# Minibinder design against a bacterial XRE family transcriptional regulator

The target was a bacterial XRE family transcriptional regulator, or possibly one domain of it.

Target sequence: MPMKEWLVEKGLSYRDFAAIMGQSPSSICKKVNGKTAWQQQDLLFLHDRYGLSSDFVLGITVIPHSEEVSV

Starting binder sequence: MSYEELKLRLKIYIKLFRVQGKRPNKENANDFRQEIRRLKRLLREVRRRFRRDNSRKGRRLKRLSKVARRLMKRVERKLRRIEREAGDDDDD

Here is the predicted structure of the unmutated complex.
Amino acid sequence: MPMKEWLVEKGLSYRDFAAIMGQSPSSICKKVNGKTAWQQQDLLFLHDRYGLSSDFVLGITVIPHSEEVSV
Amino acid sequence: MSYEELKLRLKIYIKLFRVQGKRPNKENANDFRQEIRRLKRLLREVRRRFRRDNSRKGRRLKRLSKVARRLMKRVERKLRRIEREAGDDDDD
């Protein structure tokens, strides 16, 4: 779970991250653990705020900062 | 909304539906219905603004829209199947 590991590396709890995202901790926990789907607004926010690629957030790549996928 | 923002949002929907839309379930079905409604609004905006725009930017947005719509329809079919199965077992 790249997003789960990323939160640990940033020192962010689910509560801290949820407050930043404007969502409940339960909602964030479910998305990070793959229980519910990320929404387009989530992916856009994480891109704009943290430079995270959609591929990273969706768990396709372990490289957090590329726009898409490295060539 | 700018061309660059439209392009980014369409690309995100394509990835969202391609990856997360493979196996929708009862827990995330409403999330997908929400995203489908939002994507339909976005597609209407692109169509309205770029329908007759044959520039490179117009053609790119129309291509991305076609891919996004195709993936969206695939997810819609899966959601309808979930609704039928839930209705068969559901005491709604």

All structures and binding effects described here were predicted by computation, and none is an experimental finding.

Step 1. In silico, Ile12His sharply lowered affinity for the target relative to the starting design, which remained the current lead. Ile12, on the binder's first helix, had rested against target Gln40, Leu43 and Leu44, whereas the variant could not be placed reliably on the target. A polar imidazole ring was probably a poor replacement for a branched hydrocarbon against these leucines.

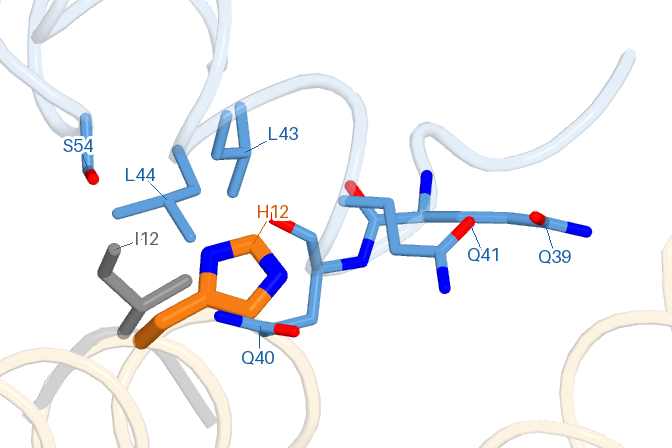
Ile12His overlaid on the earlier design's pose near target Gln40, Leu43 and Leu44, with the old side chain gray, the new one orange and target residues blue. Here and below, any dashes link polar atoms that lie close in one sampled model; the discussion ignores those that don't recur across predictions.

Step 2. With Ile12Val, Tyr13Leu and Gln34Glu, the predicted association with the target deteriorated, and the current lead was kept. Binder Tyr13 had lain against target Gln40, while Gln34, on the second helix, only grazed target Gln39. The variant's placement was uncertain. Valine is a carbon shorter than isoleucine and may have covered the target's leucines less well, but no substitution could be singled out.

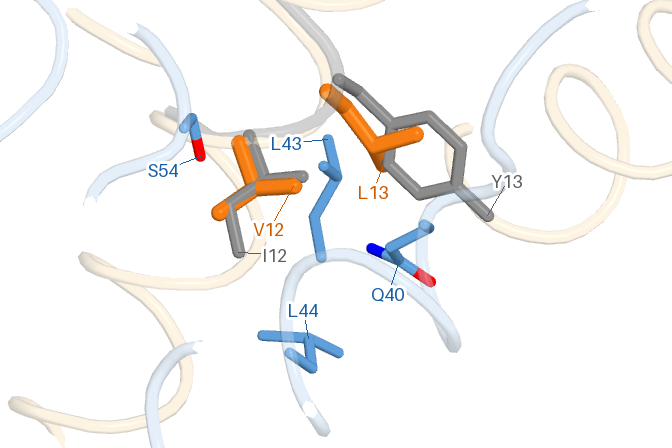
Ile12Val and Tyr13Leu beside target Gln40, Leu43 and Leu44.

Step 3. The combination of Arg9Thr, Ile12Asn and Leu16Ser was predicted to hurt binding badly and was dropped. Binder Arg9 had hydrogen-bonded to target Gln40, and Leu16 had sat against target Gln39, Gln40 and Leu43. No dependable binding mode emerged. Small polar groups at positions 12 and 16 presumably stripped the first helix of much of its hydrophobic grip, although shortening Arg9 could also have contributed.

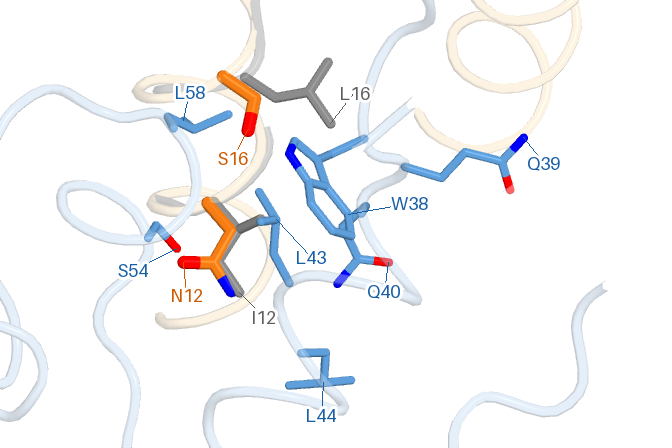
Leu16Ser and Ile12Asn overlaid on the earlier design's pose near target Gln39, Gln40, Leu43 and Leu44.

Step 4. In silico, Tyr13Leu alone lowered affinity, so the current lead was unchanged. The binder lost the aromatic ring that had lain against target Gln40, and its position on the target became uncertain. In this background, the broad ring may have supported the glutamine better than leucine could. The substitution might therefore account for the decline in step 2.

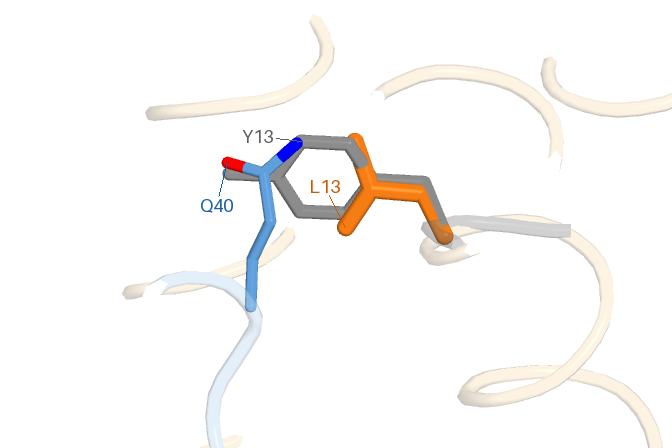
Tyr13Leu beside target Gln40.

Step 5. With Leu16Ile, Asn25Glu and Glu35Asp, the modelled association improved greatly, and this variant became the current lead. Binder Ile16 kept leucine's contacts with target Gln39, Gln40 and Leu43. Asp35, on the second helix, still touched target Gln39 and hydrogen-bonded to the backbone of target Gln40. Binder position 25, in a loop, had no lasting target contact before or after.

The new contacts arose elsewhere: binder Asn28 met target Thr36, and binder Asp31 settled against target Ala37 and hydrogen-bonded to its backbone. The reshaped side chain at 16 or the shorter acid at 35 may have let the second helix sit closer to this target loop, but the gain belonged to the set as a whole.

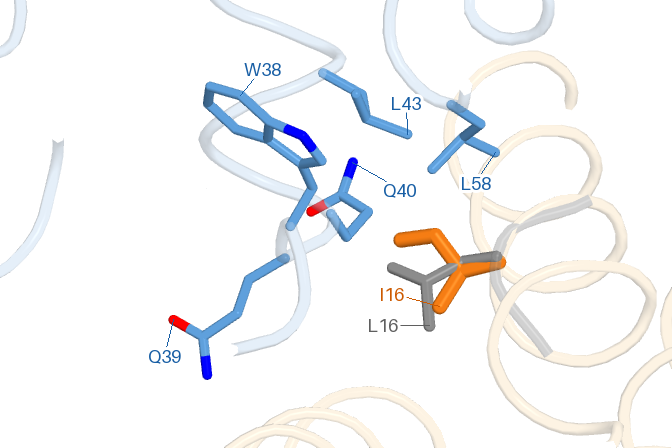
Leu16Ile among target Trp38, Gln39, Gln40, Leu43 and Leu58.

Step 6. Together, Arg9Asn, Ile16Trp and Arg38Tyr were predicted to hurt binding severely, and none was carried forward. Binder Arg9 had touched and hydrogen-bonded to target Gln40, while Arg38, on the second helix, only brushed target Gln39 and Gln41. The variant found no convincing placement. Tryptophan may have been too bulky for the space Ile16 filled beside target Leu43, though its effect was not separated from the others.

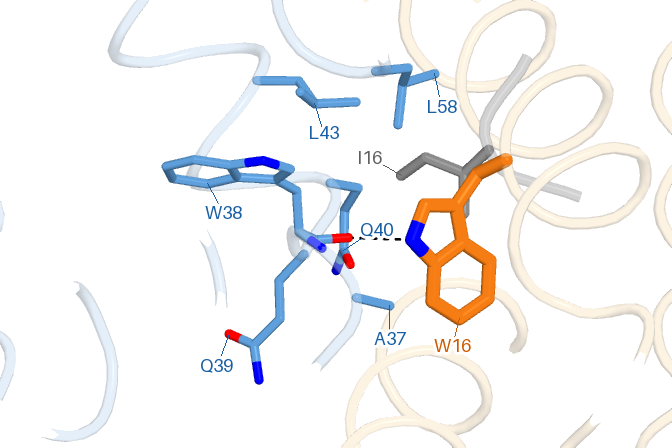
Ile16Trp near target Trp38, Gln39, Gln40 and Leu43.

Step 7. In silico, Gln20Met, Asp35Leu and Arg38Leu sharply lowered affinity, leaving the current lead in place. Binder Gln20, on the first helix, had nestled against target Ala37, Trp38 and Leu58 and hydrogen-bonded to the Trp38 backbone. Binder Asp35 had bonded to the backbone of target Gln40. The variant's binding mode was unresolved. Nonpolar replacements could not reproduce these side-chain hydrogen bonds, which suggested that exposed target backbone needed polar partners, without showing which loss mattered most.

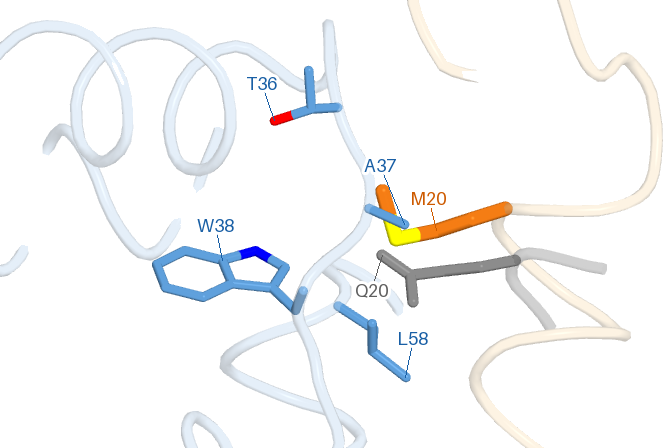
Gln20Met beside target Thr36, Ala37, Trp38 and Leu58.

Step 8. With Asn28Asp, the predicted association improved, and the variant became the current lead. This residue on the binder's second helix kept its contacts with target Thr36 and Ala37 and added a hydrogen bond to the Ala37 backbone. A carboxylate is a good acceptor for a backbone NH, which plausibly explained the gain.

The surrounding interface also shifted. Binder Asp31 and Phe32 let go of target Ala37, while binder Leu8 reached target His47 and binder Arg38 formed a hydrogen bond with target Gln41.

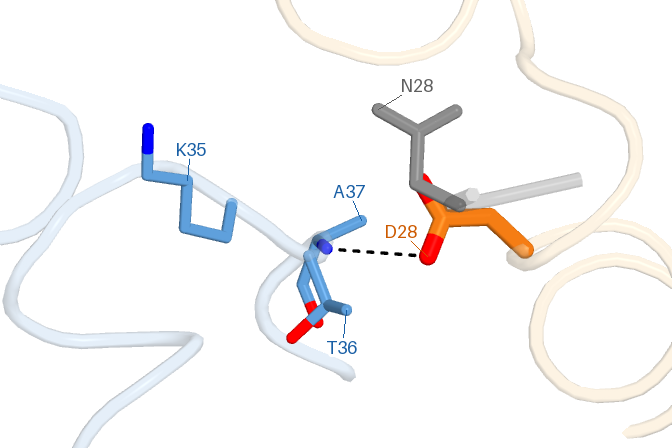
Asn28Asp beside target Lys35, Thr36 and Ala37.

Step 9. Arg9Lys looked binding-neutral in the model and was not adopted. In the current lead, binder Arg9 leaned on target Leu44, and lysine did the same. Both have a long aliphatic stem, which probably mattered more to this contact than the kind of charged tip.

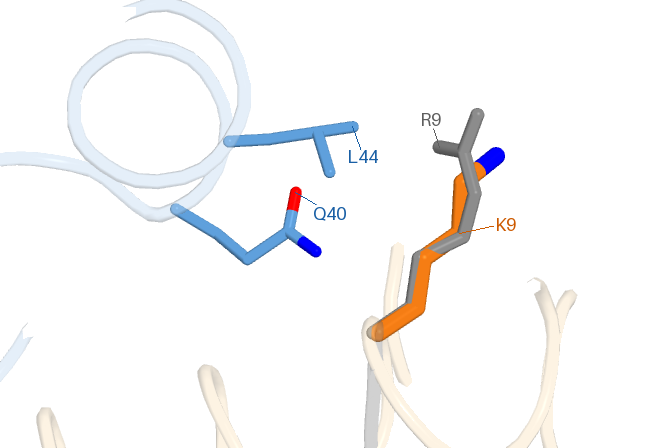
Arg9Lys near target Gln40 and Leu44.

Step 10. In silico, Ile16Arg greatly lowered affinity and was discarded. The binder's isoleucine had fitted against target Gln39, Gln40 and Leu43, but with arginine no reliable complex was obtained. A long, charged side chain was probably hard to accommodate against Leu43. This agreed with the declines of the variants carrying serine or tryptophan here, and pointed to a need for a medium-sized hydrophobic residue.

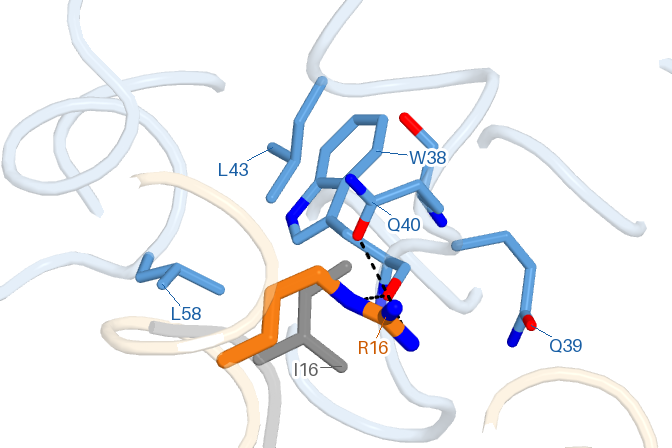
Ile16Arg among target Trp38, Gln39, Gln40, Leu43 and Leu58.

Step 11. With Gln34Glu, the modelled association held, and the current lead stayed. Binder Gln34 by now hydrogen-bonded to target Gln39, and glutamate preserved that bond. Either side chain can accept a hydrogen bond from a glutamine amide, so the added charge apparently offered little.

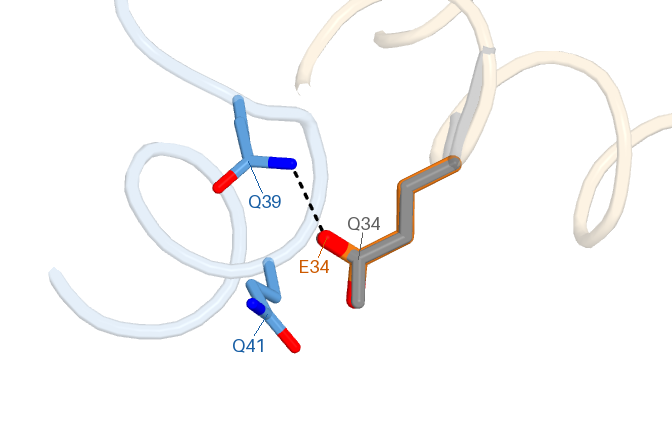
Gln34Glu near target Gln39 and Gln41.

Step 12. Tyr13Leu, applied to the current lead, was predicted to be binding-neutral and was not kept. Leucine took over the ring's contact with target Gln40, which also gained a backbone hydrogen bond involving binder Arg9 and a contact with binder Arg38. The same substitution had lowered predicted affinity in step 4. The better-anchored second helix may have made the binder less dependent on tyrosine.

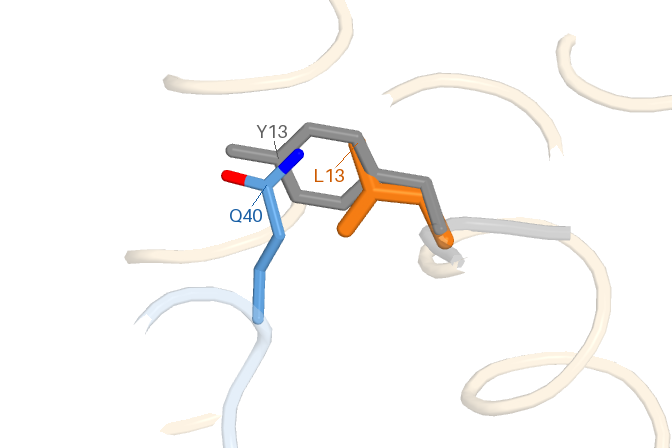
Tyr13Leu next to target Gln40.

Step 13. In silico, Arg9Lys, Gln34Glu and Val67Arg left affinity about the same, and the current lead was retained. Binder Lys9 still rested on target Leu44, and Glu34 still bonded to target Gln39, as each had alone. Position 67, on the binder's third helix, made no persistent target contact as either residue, which probably explained why a charge was tolerated there.

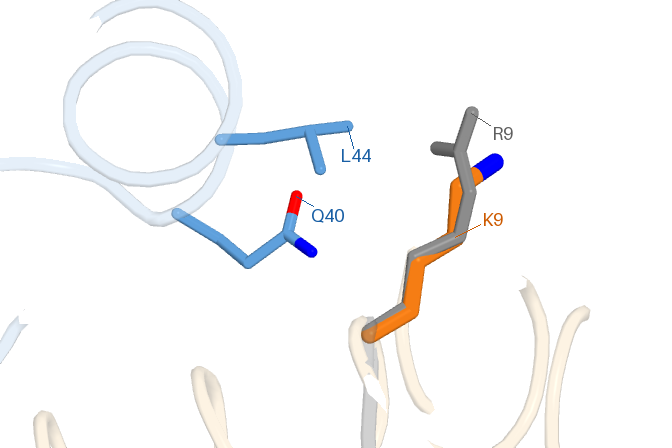
Arg9Lys beside target Gln40 and Leu44.

Step 14. With Arg56Ala, the predicted association held, and the current lead did not change. Neither arginine nor alanine at this site on the binder's third helix stayed in touch with the target, so removing the charge cost no interface contact.

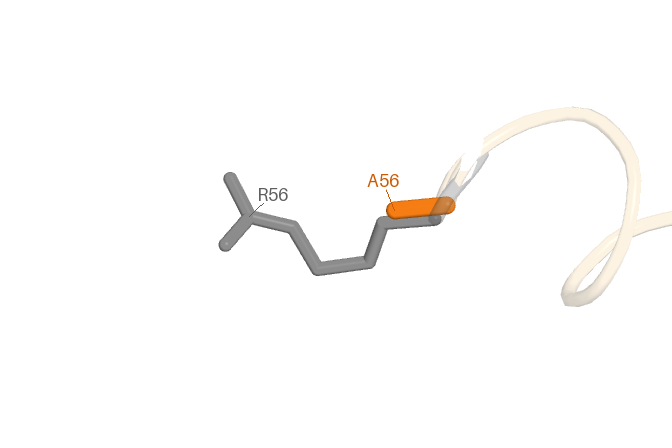
Arg56Ala, with no target residue close enough to be drawn.

Step 15. The set Tyr13Phe, Val19Ala and Asp28Gly was predicted to hurt binding badly and was set aside. Binder Val19, on the first helix, had covered target Leu58 and Ile60, and binder Asp28 had held the backbone of target Ala37. The variant could not be positioned with any certainty. Alanine offers less hydrophobic surface, and glycine both removes the carboxylate and tends to loosen a helix. Either seemed a likelier cause than losing the tyrosine hydroxyl.

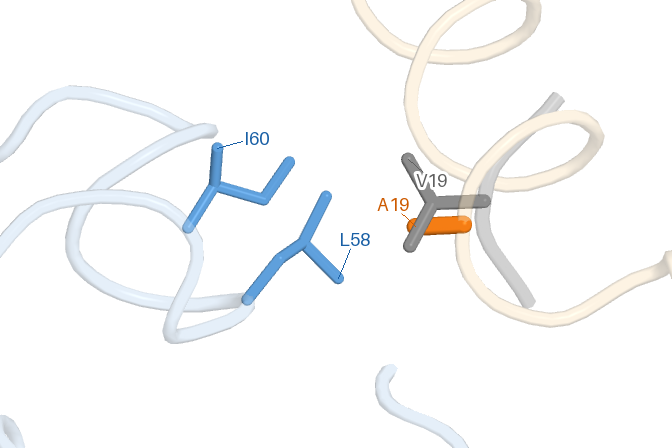
Val19Ala beside target Leu58 and Ile60.

Step 16. In silico, Tyr13Phe, Gln34Asp and Arg38Asn did not appreciably alter affinity, and the current lead stood. Binder Phe13 stayed against target Gln40, and Asp34 kept the hydrogen bond to target Gln39. Binder Asn38 lost arginine's bond to target Gln41, while a backbone hydrogen bond appeared between binder Arg9 and target Gln40. The tolerance of phenylalanine here pointed further toward Val19Ala, Asp28Gly or both as the cause in step 15.

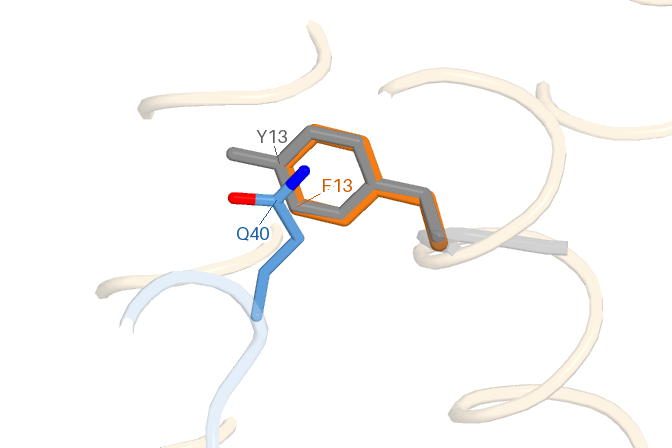
Tyr13Phe beside target Gln40.

The best design overall came from step 8 and carried Leu16Ile, Asn25Glu, Asn28Asp and Glu35Asp. It was predicted to bind far better than the starting design, with a confidently modelled interface.

Final binder sequence: MSYEELKLRLKIYIKIFRVQGKRPEKEDANDFRQDIRRLKRLLREVRRRFRRDNSRKGRRLKRLSKVARRLMKRVERKLRRIEREAGDDDDD

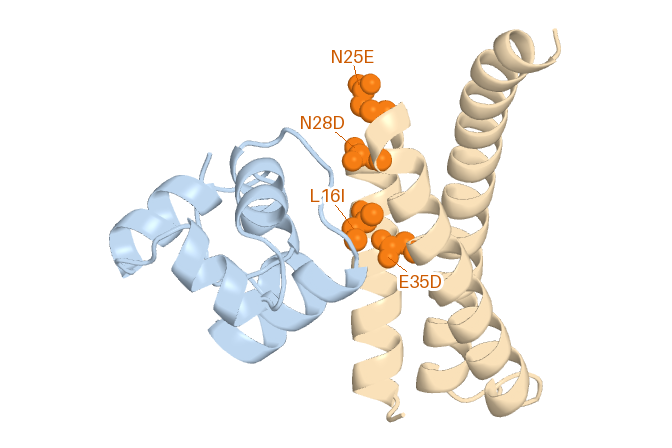
The final complex, with the target pale blue, the binder pale orange and side chains that differ from the start shown as orange spheres.

The predictions favored a binder with medium-sized aliphatic side chains along its first helix: Ile12 and Ile16 around target Gln40 and Leu43, Leu8 against target Leu44 and His47, and Val19 against target Leu58 and Ile60. Binder Lys15 added a salt bridge to target Asp55, although it and Leu8 were never varied. The predictions also favored polar side chains facing the target's backbone, with binder Asp28 at Ala37, Gln20 at Trp38 and Asp35 at Gln40. Of these, only Asp28 was supported by a single substitution.

In the improved binder, position 9 accepted arginine or lysine, position 13 tyrosine, phenylalanine or leucine, and position 34 glutamine or either acid. Positions 38, 56 and 67 also allowed change. The predictions argued most directly against histidine at 12 and arginine at 16. Combined substitutions gave less certain warnings against small polar residues at either site, tryptophan at 16, trimming Val19 or Asp28, and nonpolar replacements for Gln20 and Asp35.